Changing a nanobody against the tail terminator

The nanobody covers a patch of the tail terminator made mainly of one face of a helix, a nearby strand and the loop between them. The helix offers largely nonpolar side chains, while the strand and loop offer backbone groups for hydrogen bonding. All structures and binding effects described here come from computation, not measurement.

Target sequence: MLYDIVAYLTVHLSDPRWAGVDVAEDIDALAARAGQVDSGTAIIMPWNETGRPQALMGGGFRQKVDVQFVVGTVVRLYDGMMGAERAMAFDAYRSDIEAALAGVVIPGFFEPCELVGGETSPISTGVSIYAQTWATARFLTGA

Starting nanobody: DVQLQASGGGSVQAGGSLRLSCVASQNVSDFIGLGWYRQVPGSQRERVALIDDDDGDYAGSVEGRFTISRDNAKNSIYLQMNNLKPEDSAVYYCRAQGLNGYWGQGTQVTVSS

Computed backbone of the complex, before any changes:
């Protein structure tokens, strides 16, 4: 769930360079939020959930759900910043996210997080986001 | 909307102490985490301390000298700053982390040698 991801990253993105964690509900909200927050803010967005068919061979309902979420890091750039400086700013944030998530089972989930992909996108003048999509899984159980 | 009011900044000589306070407009127990941040002009804001239950997490530069705490009855969080150094001079901000983050206004801390 979204709360579990936010709680985990709030603690584990511990380097002072991080300004905090925020959430967005969709791509438009992500872009709007990126324009409002400080550099070094991680914005978490739900992306996709896919239920797997349950192969029942015994008691109790238990359905695996594949979960994807986006971690978008806001970087504010200035006109005098050179391309190498821009790339290194993203490298530090990207490295921290990968160290926090790769192979980790977030409490509330069942599988290690795996990187699906990443991309950089300009949002407005001087503001860019580096977005990574991560995959994990959770279970639905009977009530 | 969550409102946060920070206070307790001021001027102090190196080796001195200050206690920052931040009062929230709603129960501080409703947040995932509560923190103190600081910013020196020309630099990005940096996290100094975070408390998520009763456990504090600190930046390496302040560990052993600063203590974050909360008082749920007063809807307040605190930063006790001991053995202050000139490098600790900054504007200090409190932050409450729910699903989104909320910031207080800054309070200036100045440490003279």
């Amino acid at each position: 769930m979204l709360y579990d991801i936010v709680a985990y990253l709030t603690v584990h993105l511990s380097d002072p360079r991080w300004a905090g964690v925020d959430v967005a509900e969709d791509i438009d909200a992500l872009a709007a939020r990126a324009g409002q927050v400080d550099s070094g803010t991680a914005i978490i967005m739900p992306w996709n959930e896919t239920g797997r068919p349950q192969a029942l061979m015994g008691g109790g309902f238990r359905q695996k759900v594949d979960v994807q979420f986006v971690v978008g890091t806001v970087v504010r750039l200035y006109d005098g910043m050179m391309g190498a400086e821009r790339a290194m700013a993203f490298d530090a944030y990207r490295s921290d996210i990968e160290a926090a998530l790769a192979g980790v089972v977030i409490p509330g989930f069942f599988e290690p997080c795996e990187l699906v992909g990443g991309e950089t996108s300009p949002i407005s003048t001087g503001v860019s986001i580096y977005a990574q999509t991560w995959a994990t899984a959770r279970f639905l159980t009977g009530a | 909307d969550v409102q946060l009011q920070a206070s307790g900044g001021g001027s102090v000589q190196a080796g001195g102490s200050l206690r920052l306070s931040c009062v929230a407009s709603q129960n501080v127990s409703d947040f995932i985490g509560l923190g103190w941040y600081r910013q020196v002009p020309g630099s990005q804001r940096e996290r100094v301390a975070l408390i998520d239950d009763d456990d504090g997490d600190y930046a390496g530069s302040v560990e052993g000298r600063f203590t974050i705490s909360r008082d749920n009855a007063k809807n307040s969080i605190y930063l006790q700053m001991n053995n202050l150094k000139p490098e600790d001079s900054a504007v200090y901000y409190c932050r409450a982390q729910g699903l989104n983050g909320y910031w207080g206004q800054g309070t200036q801390v100045t440490v003279s040698s």

Residues are numbered sequentially along each chain, not by an antibody scheme. Each trial changes the binder and is compared with the parent, the best design so far.

Trial 1. With Leu99→Ala and Gly101→Asp in place, the binder is predicted to underperform the parent. In CDR3, Leu99 packs against the target's Tyr3, Val6 and Val23, and the Gly101 backbone hydrogen-bonds to target Asp22. The variant has no reliable pose. Alanine may leave a gap, and aspartate may repel Asp22, but the two effects cannot be separated.

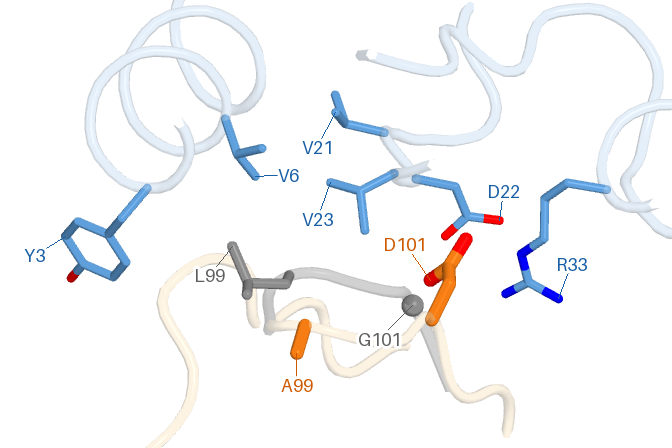
Leu99→Ala and Gly101→Asp are overlaid on the parent's pose near target Tyr3, Val6, Asp22 and Val23, with old side chains gray, new ones orange and target residues blue. Only one of the repeated predictions is pictured each time, with dashes for its possible hydrogen bonds; the description keeps to bonds found in a majority of the models.

Trial 2. After Leu99→Phe, the binder is expected to hold the target more loosely than the parent does. Phenylalanine is also hydrophobic, yet the model cannot place this variant confidently. The site between target Tyr3, Val6 and Val23 probably selects for shape as well as greasiness.

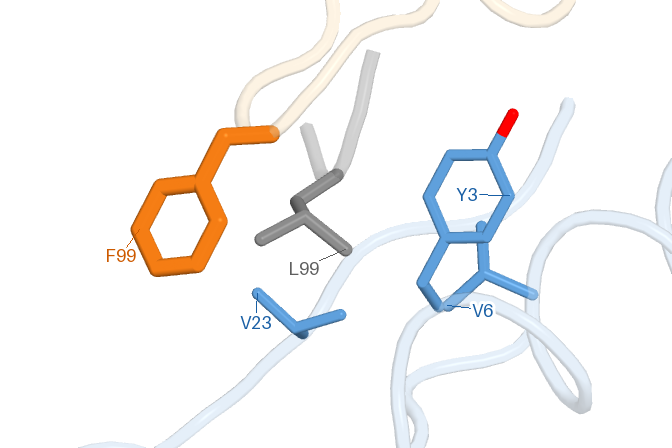
Leu99→Phe is overlaid on the parent's pose beside target Tyr3, Val6 and Val23.

Trial 3. The variant with Arg95→Trp and Leu99→Ile is a weaker predicted binder than the parent. Arg95, in CDR3, hydrogen-bonds to the target's Val21 backbone and forms a salt bridge with its Asp22. Tryptophan cannot supply that charge, and isoleucine branches closer to the backbone than leucine. Either could explain why no dependable pose emerges.

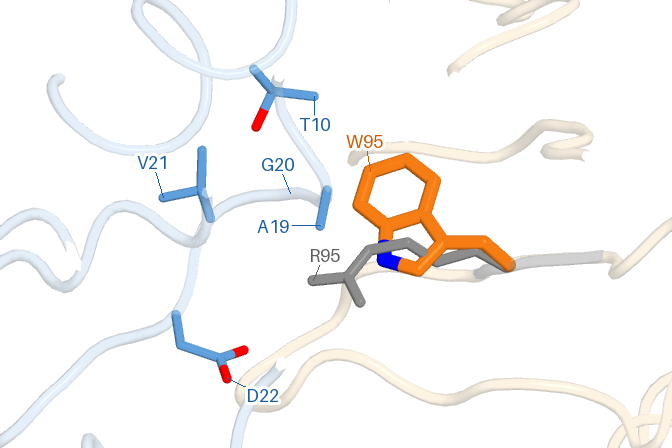
Arg95→Trp is overlaid on the parent's pose near target Ala19, Val21 and Asp22.

Trial 4. Given Asn100→Asp, the model expects diminished binding. Asn100, in CDR3, hydrogen-bonds to the target's Val23 backbone, whereas the variant's placement is uncertain. Aspartate keeps the shape but lacks the amide's donor group and brings a negative charge near target Asp22, a likely mismatch.

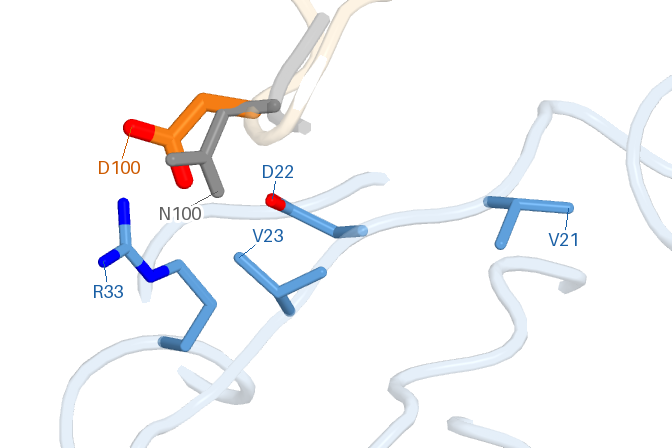
Asn100→Asp is shown with target Val21, Asp22, Val23 and Arg33.

Trial 5. Predicted binding worsens with Asn100→Asp and Gly101→Ser. Both parent residues hydrogen-bond to the target strand, and the variant finds no convincing pose. Since Asp100 is unfavorable alone, we learn only that serine does not rescue it.

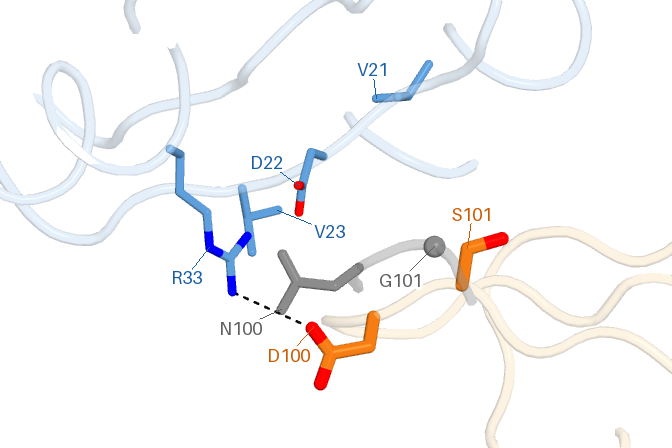
Asn100→Asp and Gly101→Ser are shown with target Val21, Asp22, Val23 and Arg33.

Trial 6. With Asp57→Asn and Leu99→Ser, the binder falls behind the parent in the prediction. Asp57, in CDR2, only grazes target Val11 and Ser14, while Leu99 sits among nonpolar groups. No trustworthy pose remains. The small, polar serine is the likelier cause, though neither change is tested alone.

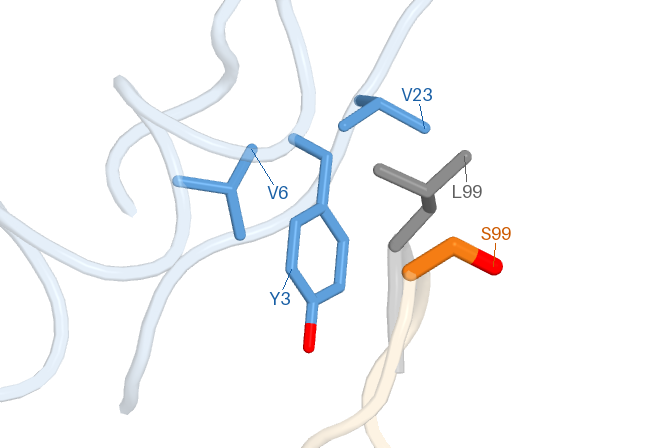
Leu99→Ser is shown with target Tyr3, Val6 and Val23.

Trial 7. After Arg95→Lys and Asn100→Asp, the modelled grip is looser than the parent's. Lysine retains the positive charge that pairs with target Asp22 but offers fewer hydrogen-bond donors. The pose is unresolved, and because Asp100 is present again, lysine's own effect is unknown.

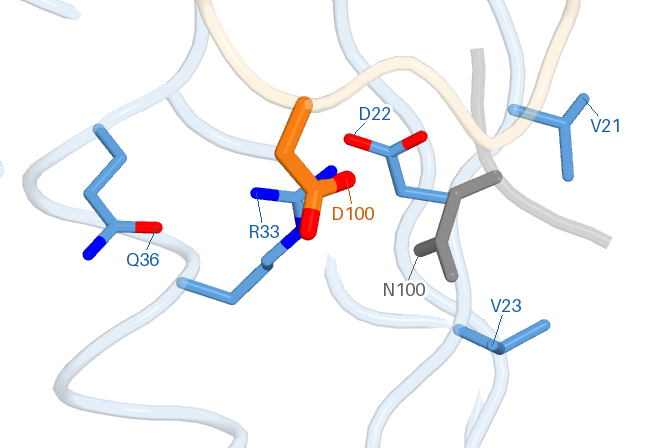
Asn100→Asp is overlaid on the parent's pose near target Asp22, Val23 and Arg33.

Trial 8. The variant carrying Ile32→Val and Gly101→Tyr is predicted to bind more weakly than the parent. Ile32, in CDR1, rests on Tyr3, Val6 and Ala7 of the target helix. Valine shortens that reach, while tyrosine adds a ring where glycine approaches the target strand. Either might account for the uncertain pose.

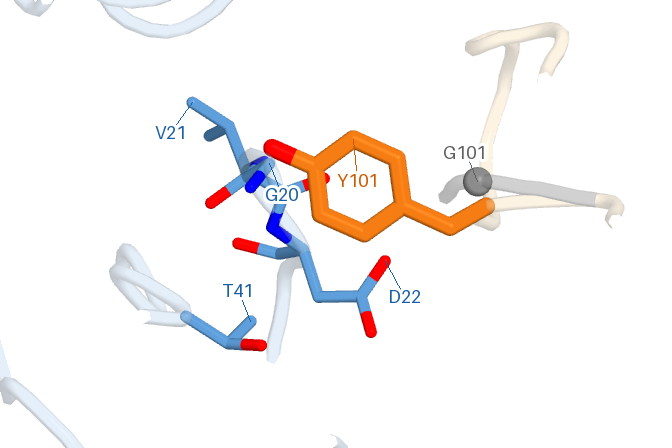
Gly101→Tyr is overlaid on the parent's pose near target Gly20, Val21 and Asp22.

Trial 9. Given Ile32→Tyr, expected binding declines. Isoleucine's packing on target Tyr3, Val6 and Ala7 gives way to a complex the model cannot settle. This part of the helix seems to suit a medium-sized aliphatic side chain better than a long ring with a hydroxyl.

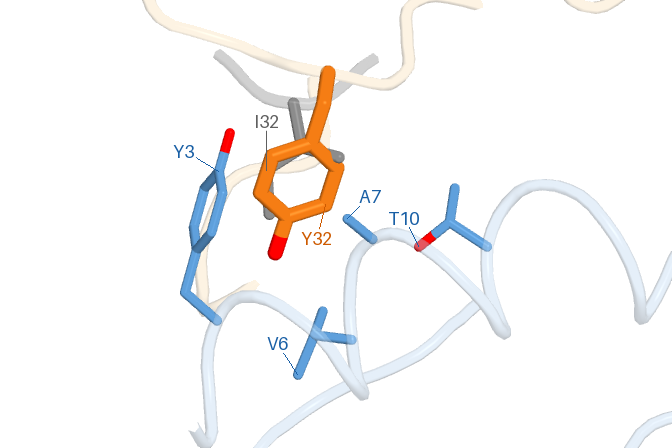
Ile32→Tyr is shown with target Tyr3, Val6, Ala7 and Thr10.

Trial 10. Computed binding worsens with Ile32→Ser and Leu99→Asn. Both parent residues cover target Tyr3 and Val6, and the variant lacks a credible pose. Two polar replacements probably forfeit the benefit of burying that surface, though their separate shares are unknown.

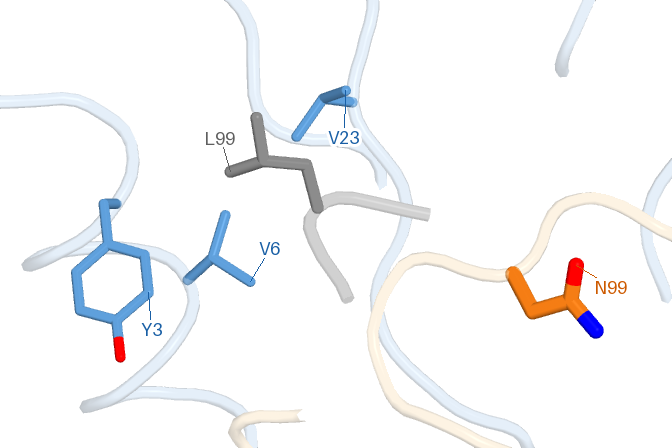
Leu99→Asn is overlaid on the parent's pose beside target Tyr3, Val6 and Val23.

Trial 11. With Gly101→Lys in place, the binder is predicted to do worse than the parent. A positive charge near target Asp22 looks attractive, but glycine makes its bond there through the backbone, and the lysine variant cannot be positioned reliably. Every variant replacing Gly101 fares worse, suggesting a need for its small size or flexibility.

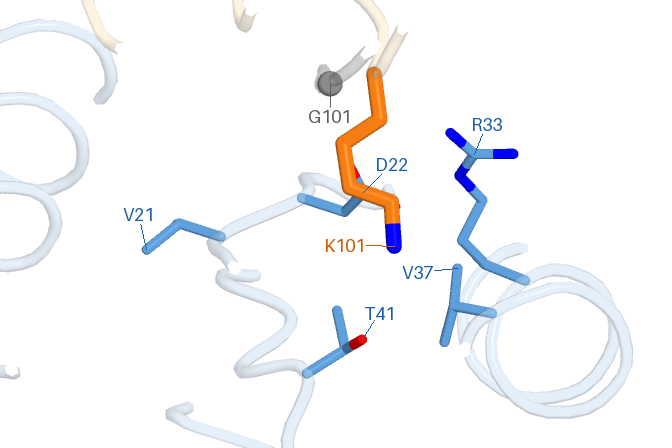
Gly101→Lys is overlaid on the parent's pose near target Val21, Asp22 and Arg33.

Trial 12. After Ser29→Leu and Asp57→Leu, the binder is expected to hold on about as tightly as the parent. Position 29, in CDR1, makes no lasting target contact with either side chain. Leu57 packs on target Val11, which aspartate only brushes, but the pair brings no clear gain. The starting design remains the parent.

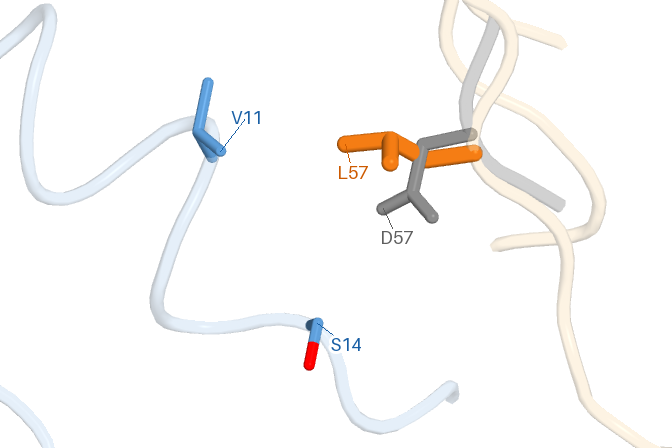
Asp57→Leu is shown with target Val11 and Ser14.

Trial 13. The Asp57→Tyr variant is a stronger predicted binder than the parent. Tyrosine packs on target Val11, and elsewhere the binder's Asn100 gains packing on target Asp22. A broad ring plausibly covers valine better than a carboxylate does, although Leu57 shows that contact alone guarantees nothing. This variant becomes the parent.

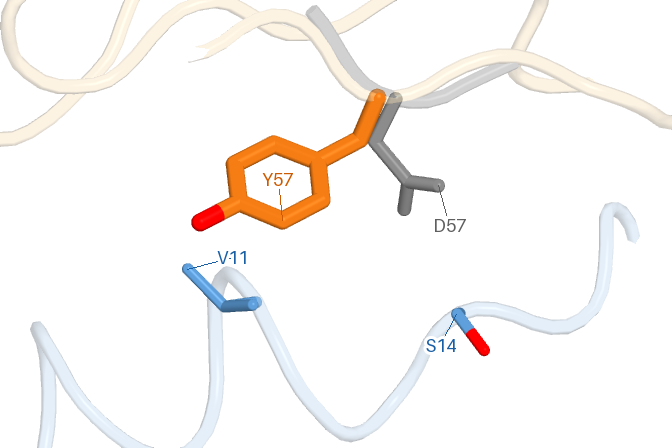
Asp57→Tyr is shown with target Val11 and Ser14.

Trial 14. Given Gly33→Ala and Gly56→Ala, the model expects improved binding. Neither glycine has a steady target contact. Ala33, in CDR1, now just reaches target Thr10, while Ala56, in CDR2, makes no lasting contact. These contacts explain little, though alanine may stiffen the loops. Both changes are carried forward.

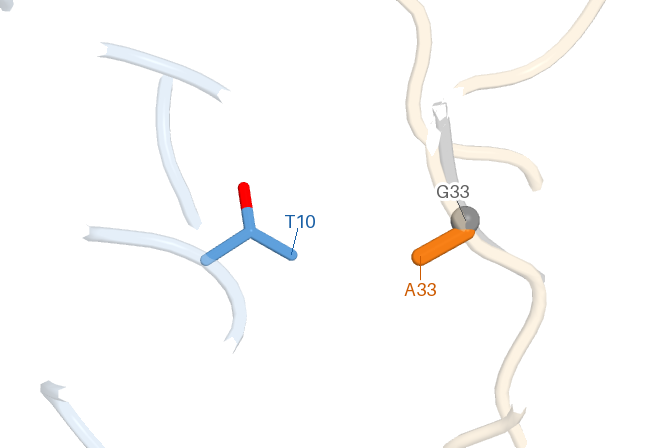
Gly33→Ala is shown with target Thr10.

Trial 15. Predicted binding worsens with Asp55→Asn and Tyr57→Lys. Position 55, in CDR2, has no stable target contact before or after, and Lys57 still packs on target Val11. The binder's Arg47 gains a hydrogen bond to the target's Ser14 backbone, but its Leu50 loses packing on Val11. A charged lysine may cover valine less favorably, although the contacts do not settle the cause. The parent stays.

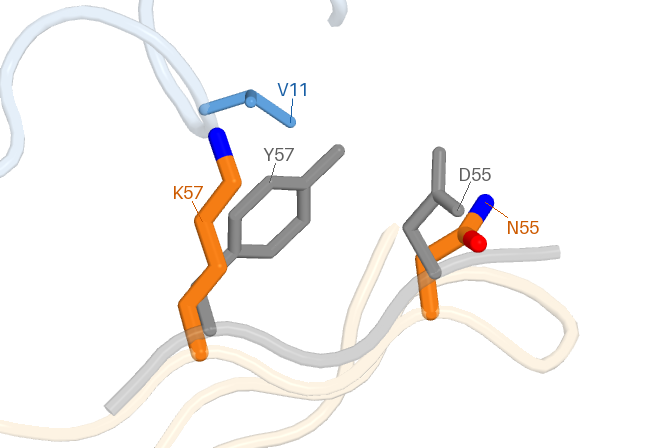
Tyr57→Lys and Asp55→Asn are shown with target Val11.

Trial 16. With Asp52→Tyr and Tyr57→Gln in place, the binder is predicted to outperform the parent. In CDR2, Tyr52 packs on target Val11, which Asp52 scarcely reaches, and Gln57 trades packing for a hydrogen bond to that valine's backbone. The binder's Arg47 adds a bond to the target's Leu13 backbone and packing on its Pro16. Leu50 again loses Val11, so that loss need not be decisive. The new residues seem to divide the work, and both are kept.

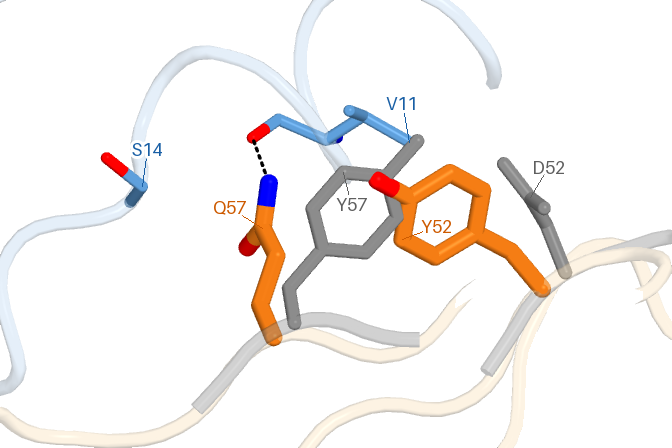
Tyr57→Gln and Asp52→Tyr are shown with target Val11 and Ser14.

This last variant is the best overall. It differs from the start by Gly33→Ala, Asp52→Tyr, Gly56→Ala and Asp57→Gln, and is predicted to bind far better, with a confidently modelled interface.

Final nanobody: DVQLQASGGGSVQAGGSLRLSCVASQNVSDFIALGWYRQVPGSQRERVALIYDDDAQYAGSVEGRFTISRDNAKNSIYLQMNNLKPEDSAVYYCRAQGLNGYWGQGTQVTVSS

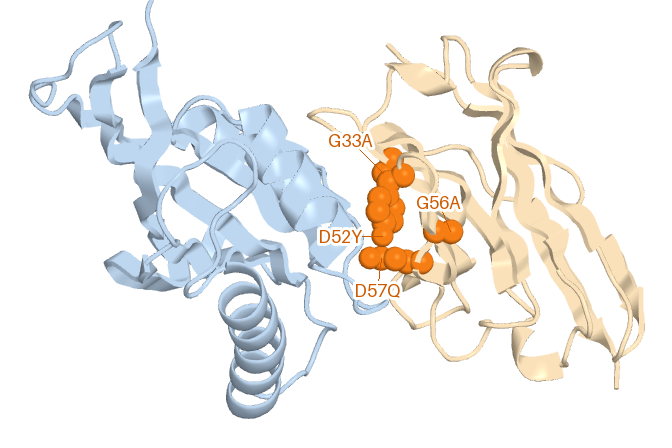
The final complex shows the target in pale blue, the binder in pale orange and side chains that differ from the start as orange spheres.

Against this target, the predictions favor well-fitted aliphatic side chains, the binder's Ile32 and Leu99, over the helix around Tyr3 and Val6. Along the target strand, they favor keeping the hydrogen bonds made by Arg95, Gln97, Asn100 and Gly101. The framework's Tyr37, Gln44 and Arg47 bond to the target loop's backbone, and Arg45 pairs with target Asp38, although these four positions and Gln97 go untested.

The clearest predicted room for gain lies around target Val11, where an aromatic ring at binder position 52 and a neutral amide at 57 work well together, with alanines at 33 and 56 retained as a pair. The predictions argue against aromatic or polar replacements at 32 and 99, a negative charge at 100, and a side chain at 101.